# Successive edits to a minibinder for a DUF4397 protein

The target was a DUF4397 domain-containing protein from Sphingobacteriaceae: MKVFTFLVLSTVFLASCQKPSNQEPDLQSAVNVVNATIGMPQMGFFINGGKIQGDLLKYTDESGYFITFPGTRSFDVAADGITDYVLKTTVTFKQNTYHTVFIVGESGSVSSFFTDDDLSNPPSGKAKLRFVNTSPDAGNLILTLKNGTSLFTEQGYKGASQFITMDPGVYDLQVKTSTGTVLVERNVTIATGVIYTAWVKGLRSGTSNSPIGLQFRSIN

The starting binder had 64 residues: MKAKEYLKKMQKVVSEALDSGKDFEKYTIPIDDDYEIVIFIYRKGGKPEPFARLKKRRRRRRRR

Predicted structure:
Amino acid sequence: MKVFTFLVLSTVFLASCQKPSNQEPDLQSAVNVVNATIGMPQMGFFINGGKIQGDLLKYTDESGYFITFPGTRSFDVAADGITDYVLKTTVTFKQNTYHTVFIVGESGSVSSFFTDDDLSNPPSGKAKLRFVNTSPDAGNLILTLKNGTSLFTEQGYKGASQFITMDPGVYDLQVKTSTGTVLVERNVTIATGVIYTAWVKGLRSGTSNSPIGLQFRSIN
Amino acid sequence: MKAKEYLKKMQKVVSEALDSGKDFEKYTIPIDDDYEIVIFIYRKGGKPEPFARLKKRRRRRRRR
Repeated sequence: MKVFTFLVLSTVFLASCQKPSNQEPDLQSAVNVVNATIGMPQMGFFINGGKIQGDLLKYTDESGYFITFPGTRSFDVAADGITDYVLKTTVTFKQNTYHTVFIVGESGSVSSFFTDDDLSNPPSGKAKLRFVNTSPDAGNLILTLKNGTSLFTEQGYKGASQFITMDPGVYDLQVKTSTGTVLVERNVTIATGVIYTAWVKGLRSGTSNSPIGLQFRSIN
Repeated sequence: MKAKEYLKKMQKVVSEALDSGKDFEKYTIPIDDDYEIVIFIYRKGGKPEPFARLKKRRRRRRRR
């Protein structure tokens, strides 16, 4: 009995070792979509022709992360979430990564870019912050502290910084042009263990529905 | 539950759904009182393409 039982367990282990080598379909891309498109109050989007279930994505809102296959996928945006396509493109999602797709531009000129989102935990006692520019008319932008300290290199339209480590605390932030003009001021609380994306929305010239601003998203 | 923990649960549930070999159009799995996972599968050229997202559950009101 003892020897027979041992051999059966060994056989089960050998069969289990066969799985990791060649049979796993991989669903290890997580994707978040942000509507940063000026003049489009809402939109729907499709990946490889599949509509992600849910309400239309409103201006400045995000879908939240959803799981999809890695690889090259068609990515289409419809203003009505059905057939009024304003963007038809492709994106390539990497295995074992998180991505954010920013839908940007204005009516008649919608485009996208995406980021690799390093969602690894901040160092103990710290937070993480990055800076993204989705403003099509503001030029190169710098995120600074009010005292003038630059947090990142300049980011042009569709530019995204890497994450930096931040101490938790209350910060007075400014978004400046390359010539030092302050376009946005924000007071923000940075919490321990949180990962932040600060992204510029709207138009420098925006007067009515899409003024320039700084949007924050966070993940814990 | 933190957002990244929900993401890990979604990845696990999607992997298990694909391993089952079942062909679903839509599938909903409660994971706690606040959230459920919605999985749906569509076909492109006969090959299934699953998606999964987190959805906040409506509060249950059981007065019957």

The site centred on a target strand running through F66, I67 and T68. The binder's third strand lay alongside it, with a backbone hydrogen bond from binder A52 to target I67. Binder F51 rested among target I47, I52 and T68, and binder E49 formed a salt bridge with target R73. The binder's first helix crossed target Y65, I67, F69 and Y98. All structures and binding outcomes described here were computed, not measured.

## Trial 1: F40->Y/P50->A/R53->H

In the binder, F40 had no regular partner, P50 lay against target F69, and R53 grazed target I52, Q53 and F66. The variant's predicted grip neither tightened nor loosened appreciably. The binder shifted, A50 made a backbone hydrogen bond to target T68, H53 met target F66, and Y40 made only glancing contact. Lost packing on target I67 may have offset these gains. The starting sequence remained the working design.

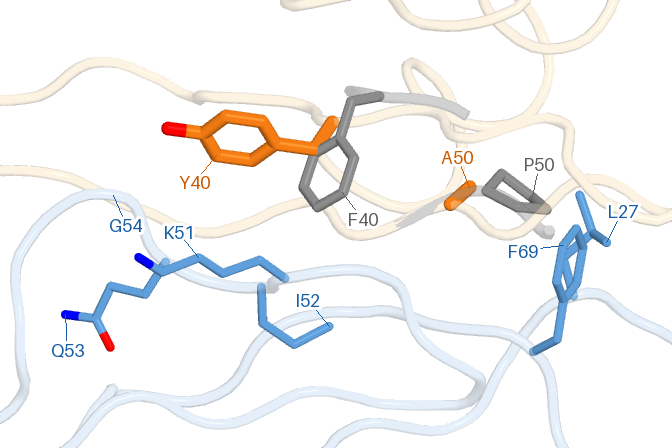
P50->A and F40->Y near target I52, Q53 and F69, with old side chains in gray, new ones in orange and target residues in blue. Only one of the repeated predictions is pictured each time, with dashes for its possible hydrogen bonds; a bond that most other predictions lack is treated as absent in the text.

## Trial 2: A3->L/Q11->S/P50->V

Binder A3, Q11 and P50 touched target I219, I67 and F69, respectively. With these edits applied, contact was predicted to strengthen, and all three were kept. L3 additionally reached target Y65, while S11 touched the target only lightly. V50 hydrogen-bonded to target T68 through its backbone and still covered F69. Valine has the backbone NH that proline lacks and more nonpolar bulk than alanine, which may suit this position, although its contribution was not isolated.

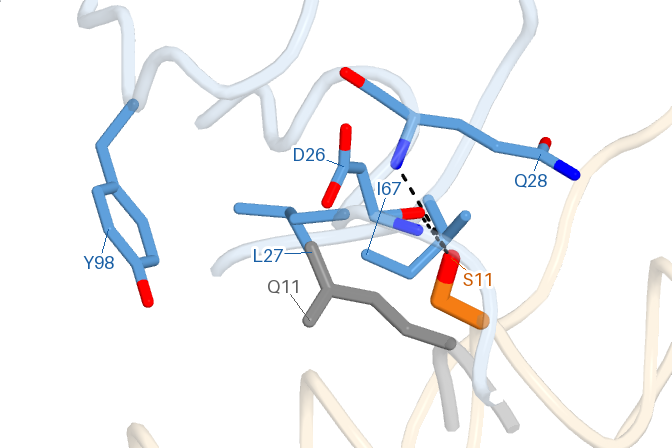
Q11->S beside target D26, L27, Q28 and I67.

## Trial 3: K12->R/A17->Y/E49->D/R53->F

Binder K12 touched target P25, A17 had no stable contact, E49 engaged target N48 and R73, and R53 lay on target F66. Predicted binding was judged better, and the variant became the working design. In a shifted pose, R12 formed a salt bridge with target E24, D49 retained the one with R73, and Y17 stayed unengaged. F53 covered both target I52 and F66, a greasy surface plausibly better matched by a ring than by arginine.

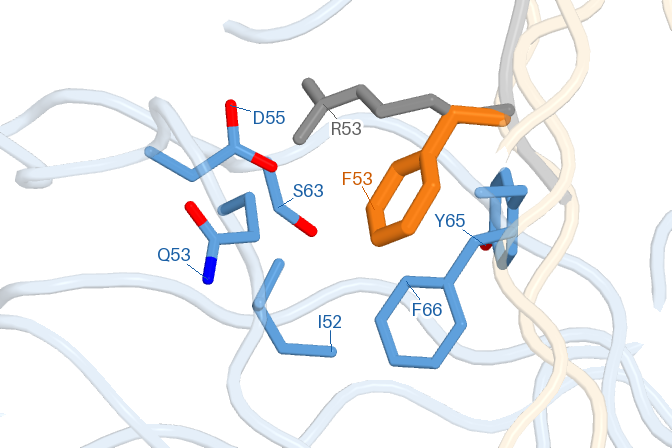
R53->F among target I52, Q53 and F66.

## Trial 4: L3->F/S15->R/P48->N/F51->P

Binder L3 contacted target Y65, I219 and N220, while S15 and P48 brushed target P25 and F69, respectively. Binder F51 sat among target I47, I52, F66 and T68. Binding was expected to decrease sharply, and the edits were discarded. No reliable complex emerged. Proline at 51 could have disrupted the pairing strand, but any of the edits might have contributed.

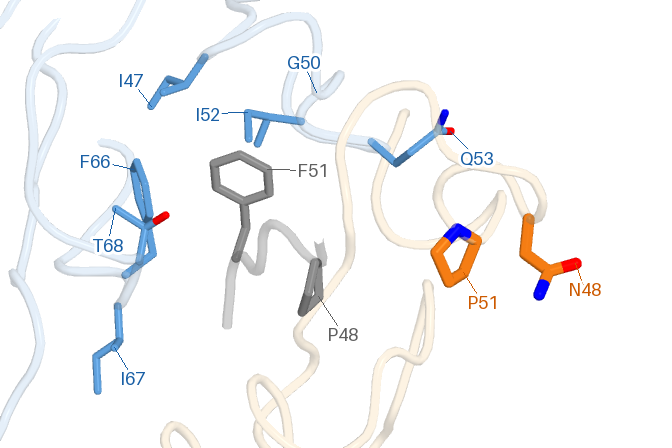
F51->P and P48->N overlaid on the earlier pose, near target I47, I52, F66 and T68.

## Trial 5: F40->L/F51->L/F53->Y

Binder F40 touched target Q53, F51 occupied the hollow around target I47, and F53 covered target I52 and F66. The modelled complex seemed more tightly bound, and all three edits were carried forward. L40 made little contact, Y53 kept its predecessor's partners, and L51 reached target G50 and K51 while leaving T68. The binder moved, adding hydrogen bonds from its Y42 to the target I47 backbone and from its D49 to target N48. The smaller leucine may have allowed this seating.

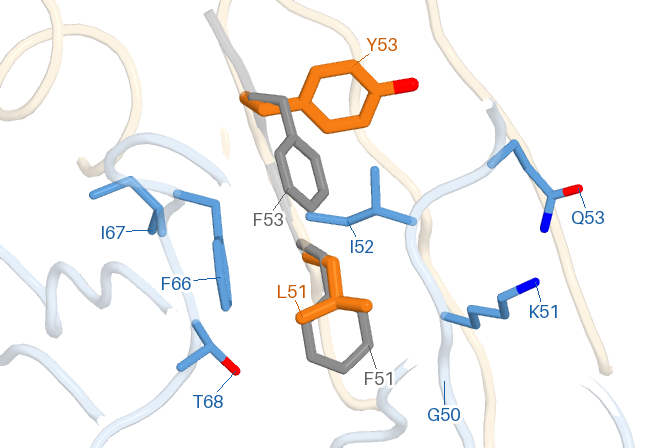
F51->L and F53->Y beside target G50, K51, I52 and F66.

## Trial 6: P48->I

Binder P48 only skimmed target F69. The variant was predicted to bind far less strongly and was rejected. It could not be placed with confidence. So marginal a contact did not explain the loss; proline's rigid backbone may instead have shaped the start of the third strand.

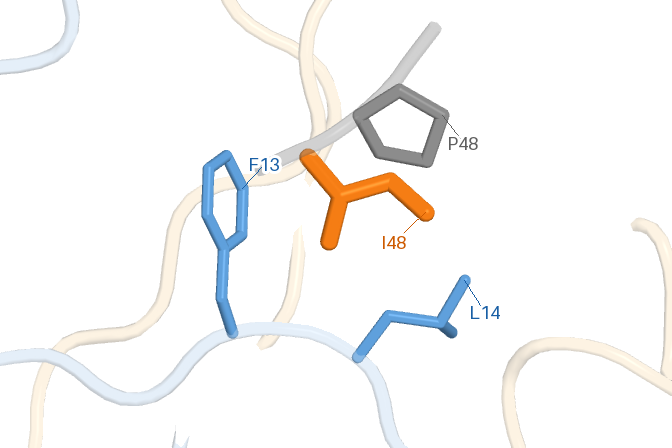
P48->I with target F13 and L14.

## Trial 7: K8->E/P48->I/D49->E/Y53->F

Binder K8 lightly touched target L27 and Y98, and P48 grazed F69. Binder D49 contacted target N48, F69 and R73, and Y53 covered target I52 and F66. The predicted grip loosened greatly, so the working design stood. No dependable pose was found. Since P48->I alone had done the same, little could be inferred about the other edits.

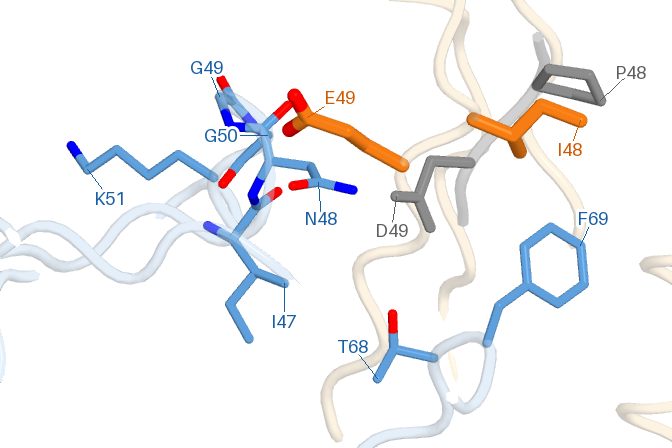
D49->E and P48->I overlaid on the earlier pose, near target N48, T68 and F69.

## Trial 8: R12->Y/K44->Y/A52->I

Binder R12 by now lacked a steady partner, K44 touched target N48, and A52 paired with the backbone of target I67. Contact was predicted to weaken markedly, and the edits were dropped. Y12 reached target P20, Y44 stayed on N48, and I52 added side-chain contact with target I67. However, the binder moved and its L51 left target I52. The added bulk may have disturbed the fit, though the contacts identified no single cause.

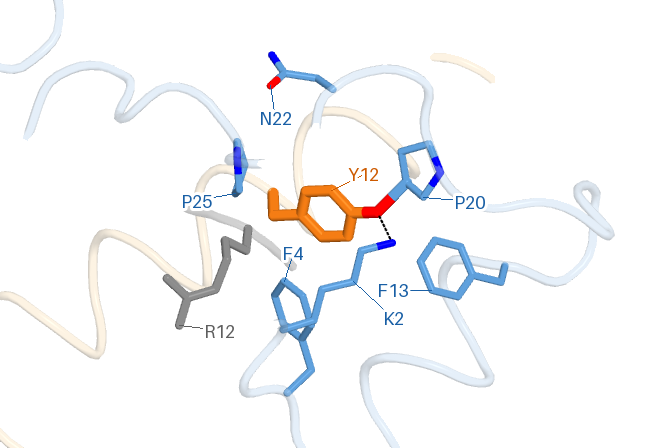
R12->Y near target P20, N22 and P25, with the old binder overlaid on the new pose.

## Trial 9: L7->I

Binder L7, in the first helix, rested on target Y65, I67 and Y98. Computed binding was judged better, and the edit was adopted. I7 kept the two tyrosines and released target I67. Elsewhere, binder K8 gained a salt bridge with target E24, S11 a hydrogen bond with target Q28, and K2 a contact with target N220. Isoleucine branches closer to the backbone than leucine, and may have let the helix settle toward these polar partners.

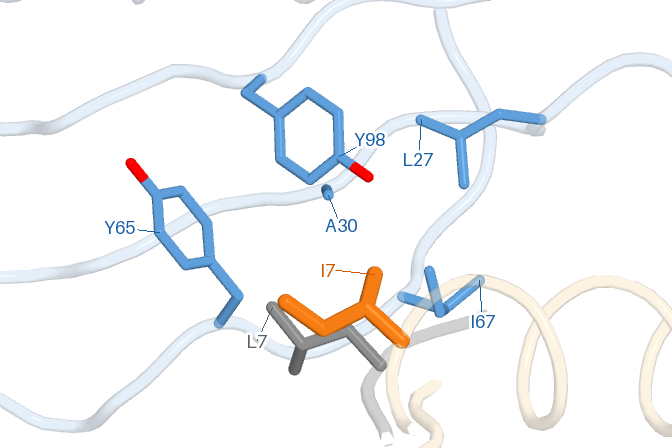
L7->I among target Y65, I67 and Y98.

## Trial 10: K22->E/L51->F/Y53->F

Binder K22 had no lasting contact, and L51 touched target I47, G50, K51 and F66. Binder Y53 lay on target I52 and hydrogen-bonded to the Q53 backbone. Binding was expected to decrease, and the variant was set aside. E22 remained unengaged, F51 traded target G50 and K51 for I52 and T68, and F53 lacked the hydroxyl for the hydrogen bond. Binder S11 also lost its bonds to target Q28, suggesting that strand edits could affect the helix.

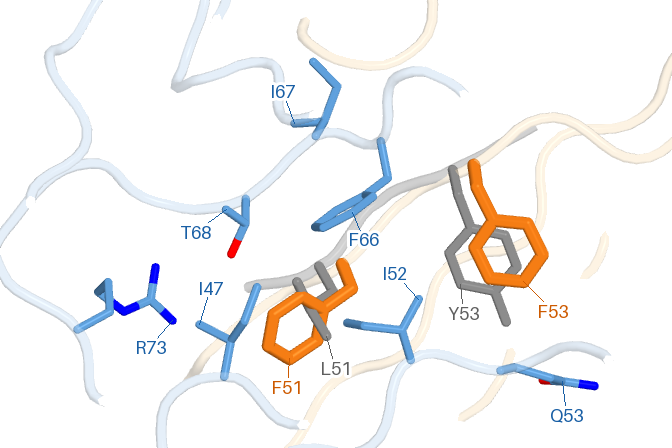
L51->F and Y53->F near target I47, I52, Q53 and F66.

## Trial 11: K8->E/D23->N/Y53->F

Binder K8 formed the salt bridge with target E24, D23 had no regular partner, and Y53 engaged target I52 and Q53. The predicted complex seemed much more loosely bound, and nothing was retained. Its arrangement was too uncertain to interpret. Glutamate at 8 could have repelled target E24, but the edit was not tested alone.

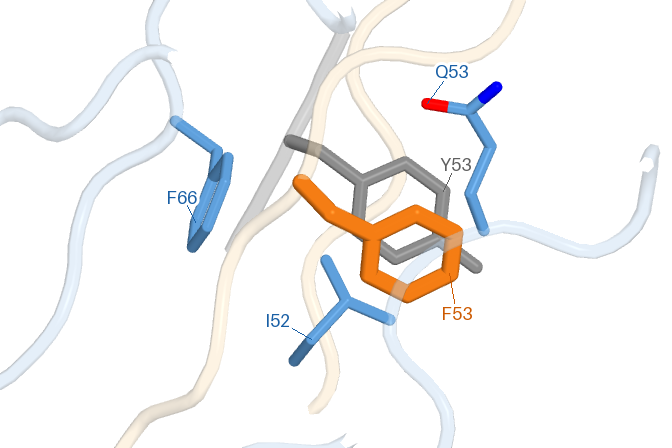
Y53->F beside target I52, Q53 and F66.

## Trial 12: S11->M/D49->E/L51->F/Y53->T

Binder S11 contacted target D26, L27 and Q28, and D49 bonded to target N48, T68 and R73. Binder L51 and Y53 lay near target I47 and I52, respectively. The variant was predicted to bind much less strongly and was not kept. No trustworthy pose resulted. Methionine could not have reproduced serine's hydroxyl bonding, and threonine removed an aromatic ring, but these effects were inseparable from the others.

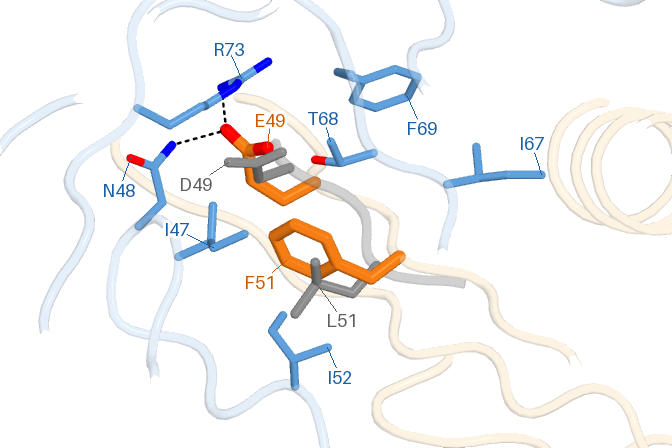
L51->F and D49->E near target I47, N48, T68 and R73.

## Trial 13: K2->R/I7->L/D23->N

Binder K2 touched target N220, I7 lay on target Y65 and Y98, and D23 had no steady contact. The modelled grip loosened substantially, leaving the working design unchanged. R2 bonded to target N121, N23 found no partner, and L7 regained target I67. Binder S11 lost its backbone bond to target Q28, and V14 left Q28 and I67. This was consistent with leucine seating the helix less well, although the other edits may have shared responsibility.

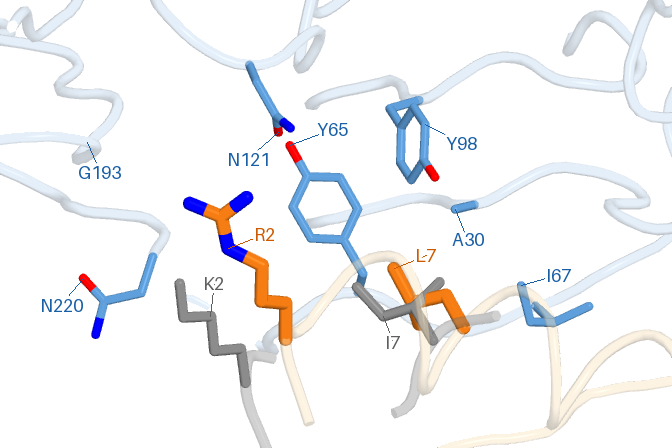
I7->L and K2->R near target Y65, I67, Y98, N121 and N220.

## Trial 14: K8->R/K26->L/L51->H

Binder K8 paired with target E24, K26 hydrogen-bonded to target Q53, and L51 filled the hollow by target I47 and F66. Contact was expected to weaken greatly, and the variant was rejected. In a displaced pose, R8 merely brushed target P25 and L26 had no stable partner. H51 bonded to the target I47 backbone and touched G50 and I52, but left F66. Losing two polar links while putting a polar ring in a largely nonpolar hollow could explain the decline.

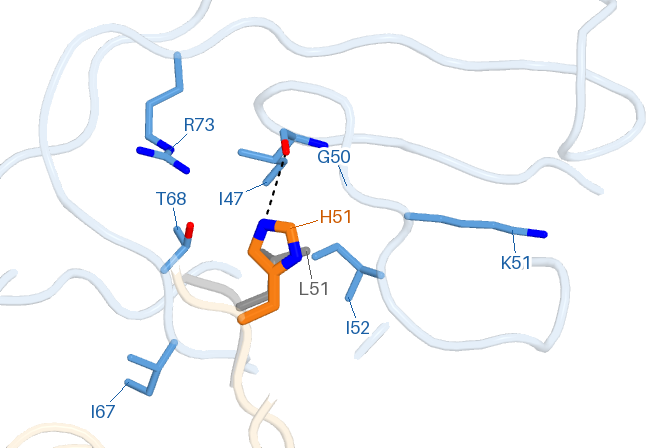
L51->H among target I47, G50, K51 and I52.

## Trial 15: P48->I

This edit was repeated on the working design that now carried I7, where binder P48 still only grazed target F69. Predicted binding was judged far worse, and proline was retained. Again there was no credible pose, reinforcing the inference that proline served a structural role.

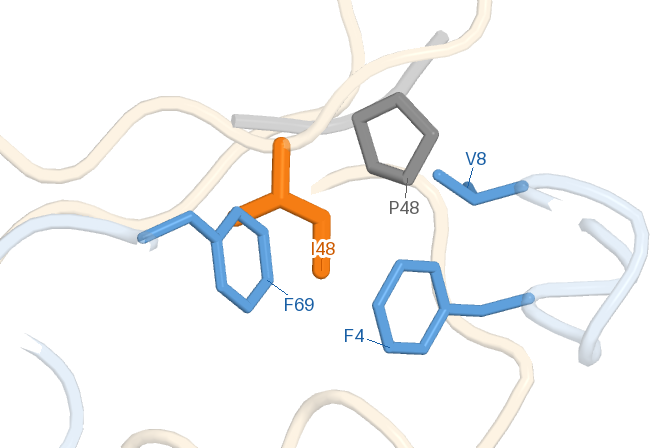
P48->I overlaid on the earlier pose, with target F4, V8 and F69.

## Trial 16: D23->N

Binder D23 lay in a loop without steady target contact. Binding was expected to decrease, and the edit was not adopted. N23 was equally unengaged, yet the binder shifted: its R12 replaced K8 as the partner of target E24, and its V14 left target Q28. No direct contact explained this, so the aspartate may have acted through the binder's own structure.

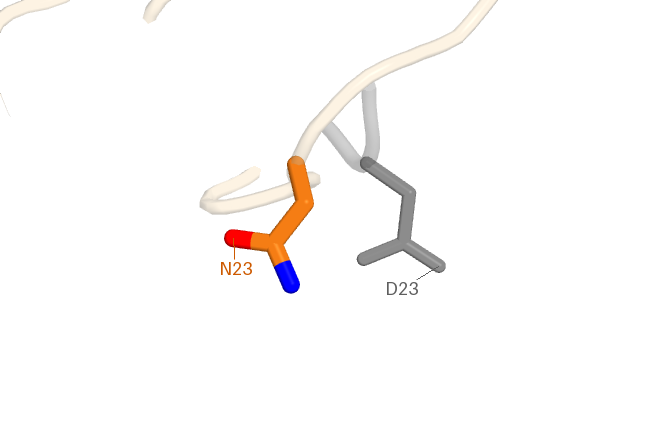
D23->N with the old binder overlaid on the new pose and no target residue near enough to draw.

## Trial 17: L51->F

Binder L51 contacted target I47, G50, K51 and F66. The computed complex seemed far more loosely bound, and leucine stayed. F51 touched target I47, I52, F66 and T68, but the pose changed. Binder I7 lost target Y65, K8 its salt bridge with E24, and S11 its bond to the D26 backbone. The ring had been accommodated in earlier designs, but here it apparently displaced the helix from its partners.

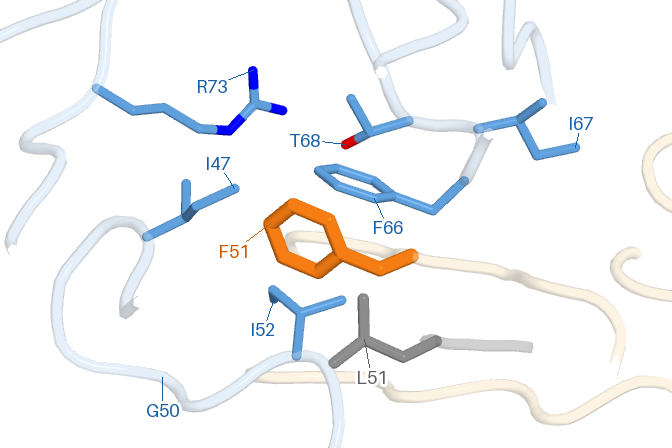
L51->F among target I47, I52, F66 and T68.

## The final design and the preferences of the site

The best design overall came from trial 9 and combined A3->L/L7->I/Q11->S/K12->R/A17->Y/F40->L/E49->D/P50->V/F51->L/R53->Y. It was predicted to bind far better than the start, with a confidently modelled interface.

Its sequence was: MKLKEYIKKMSRVVSEYLDSGKDFEKYTIPIDDDYEIVILIYRKGGKPDVLAYLKKRRRRRRRR

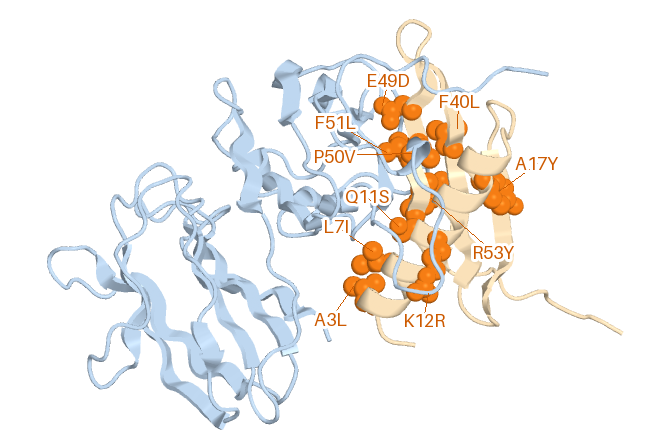
The final complex, with the target in pale blue, the binder in pale orange and side chains that differ from the start as orange spheres.

The predictions favored a binder strand paired with target I67 and T68 through the backbones of binder V50 and A52. Along that strand, they favored an acid at 49 for target R73, leucine at 51 for the hollow by target I47 and F66, and tyrosine at 53 for target I52 and Q53. On the helix, the favored design offered isoleucine at 7 to target Y65 and Y98, lysine at 8 to target E24, and a small hydroxyl side chain at 11 to the target loop from D26 to Q28.

Single edits supported only binder I7, L51, P48 and D23; the other preferences rested on contacts and grouped edits. The predictions argued against replacing P48 with isoleucine or D23 with asparagine, despite their scant contact with the target. They also disfavored restoring phenylalanine at 51, which filled the hollow but came with a loss of helix contacts.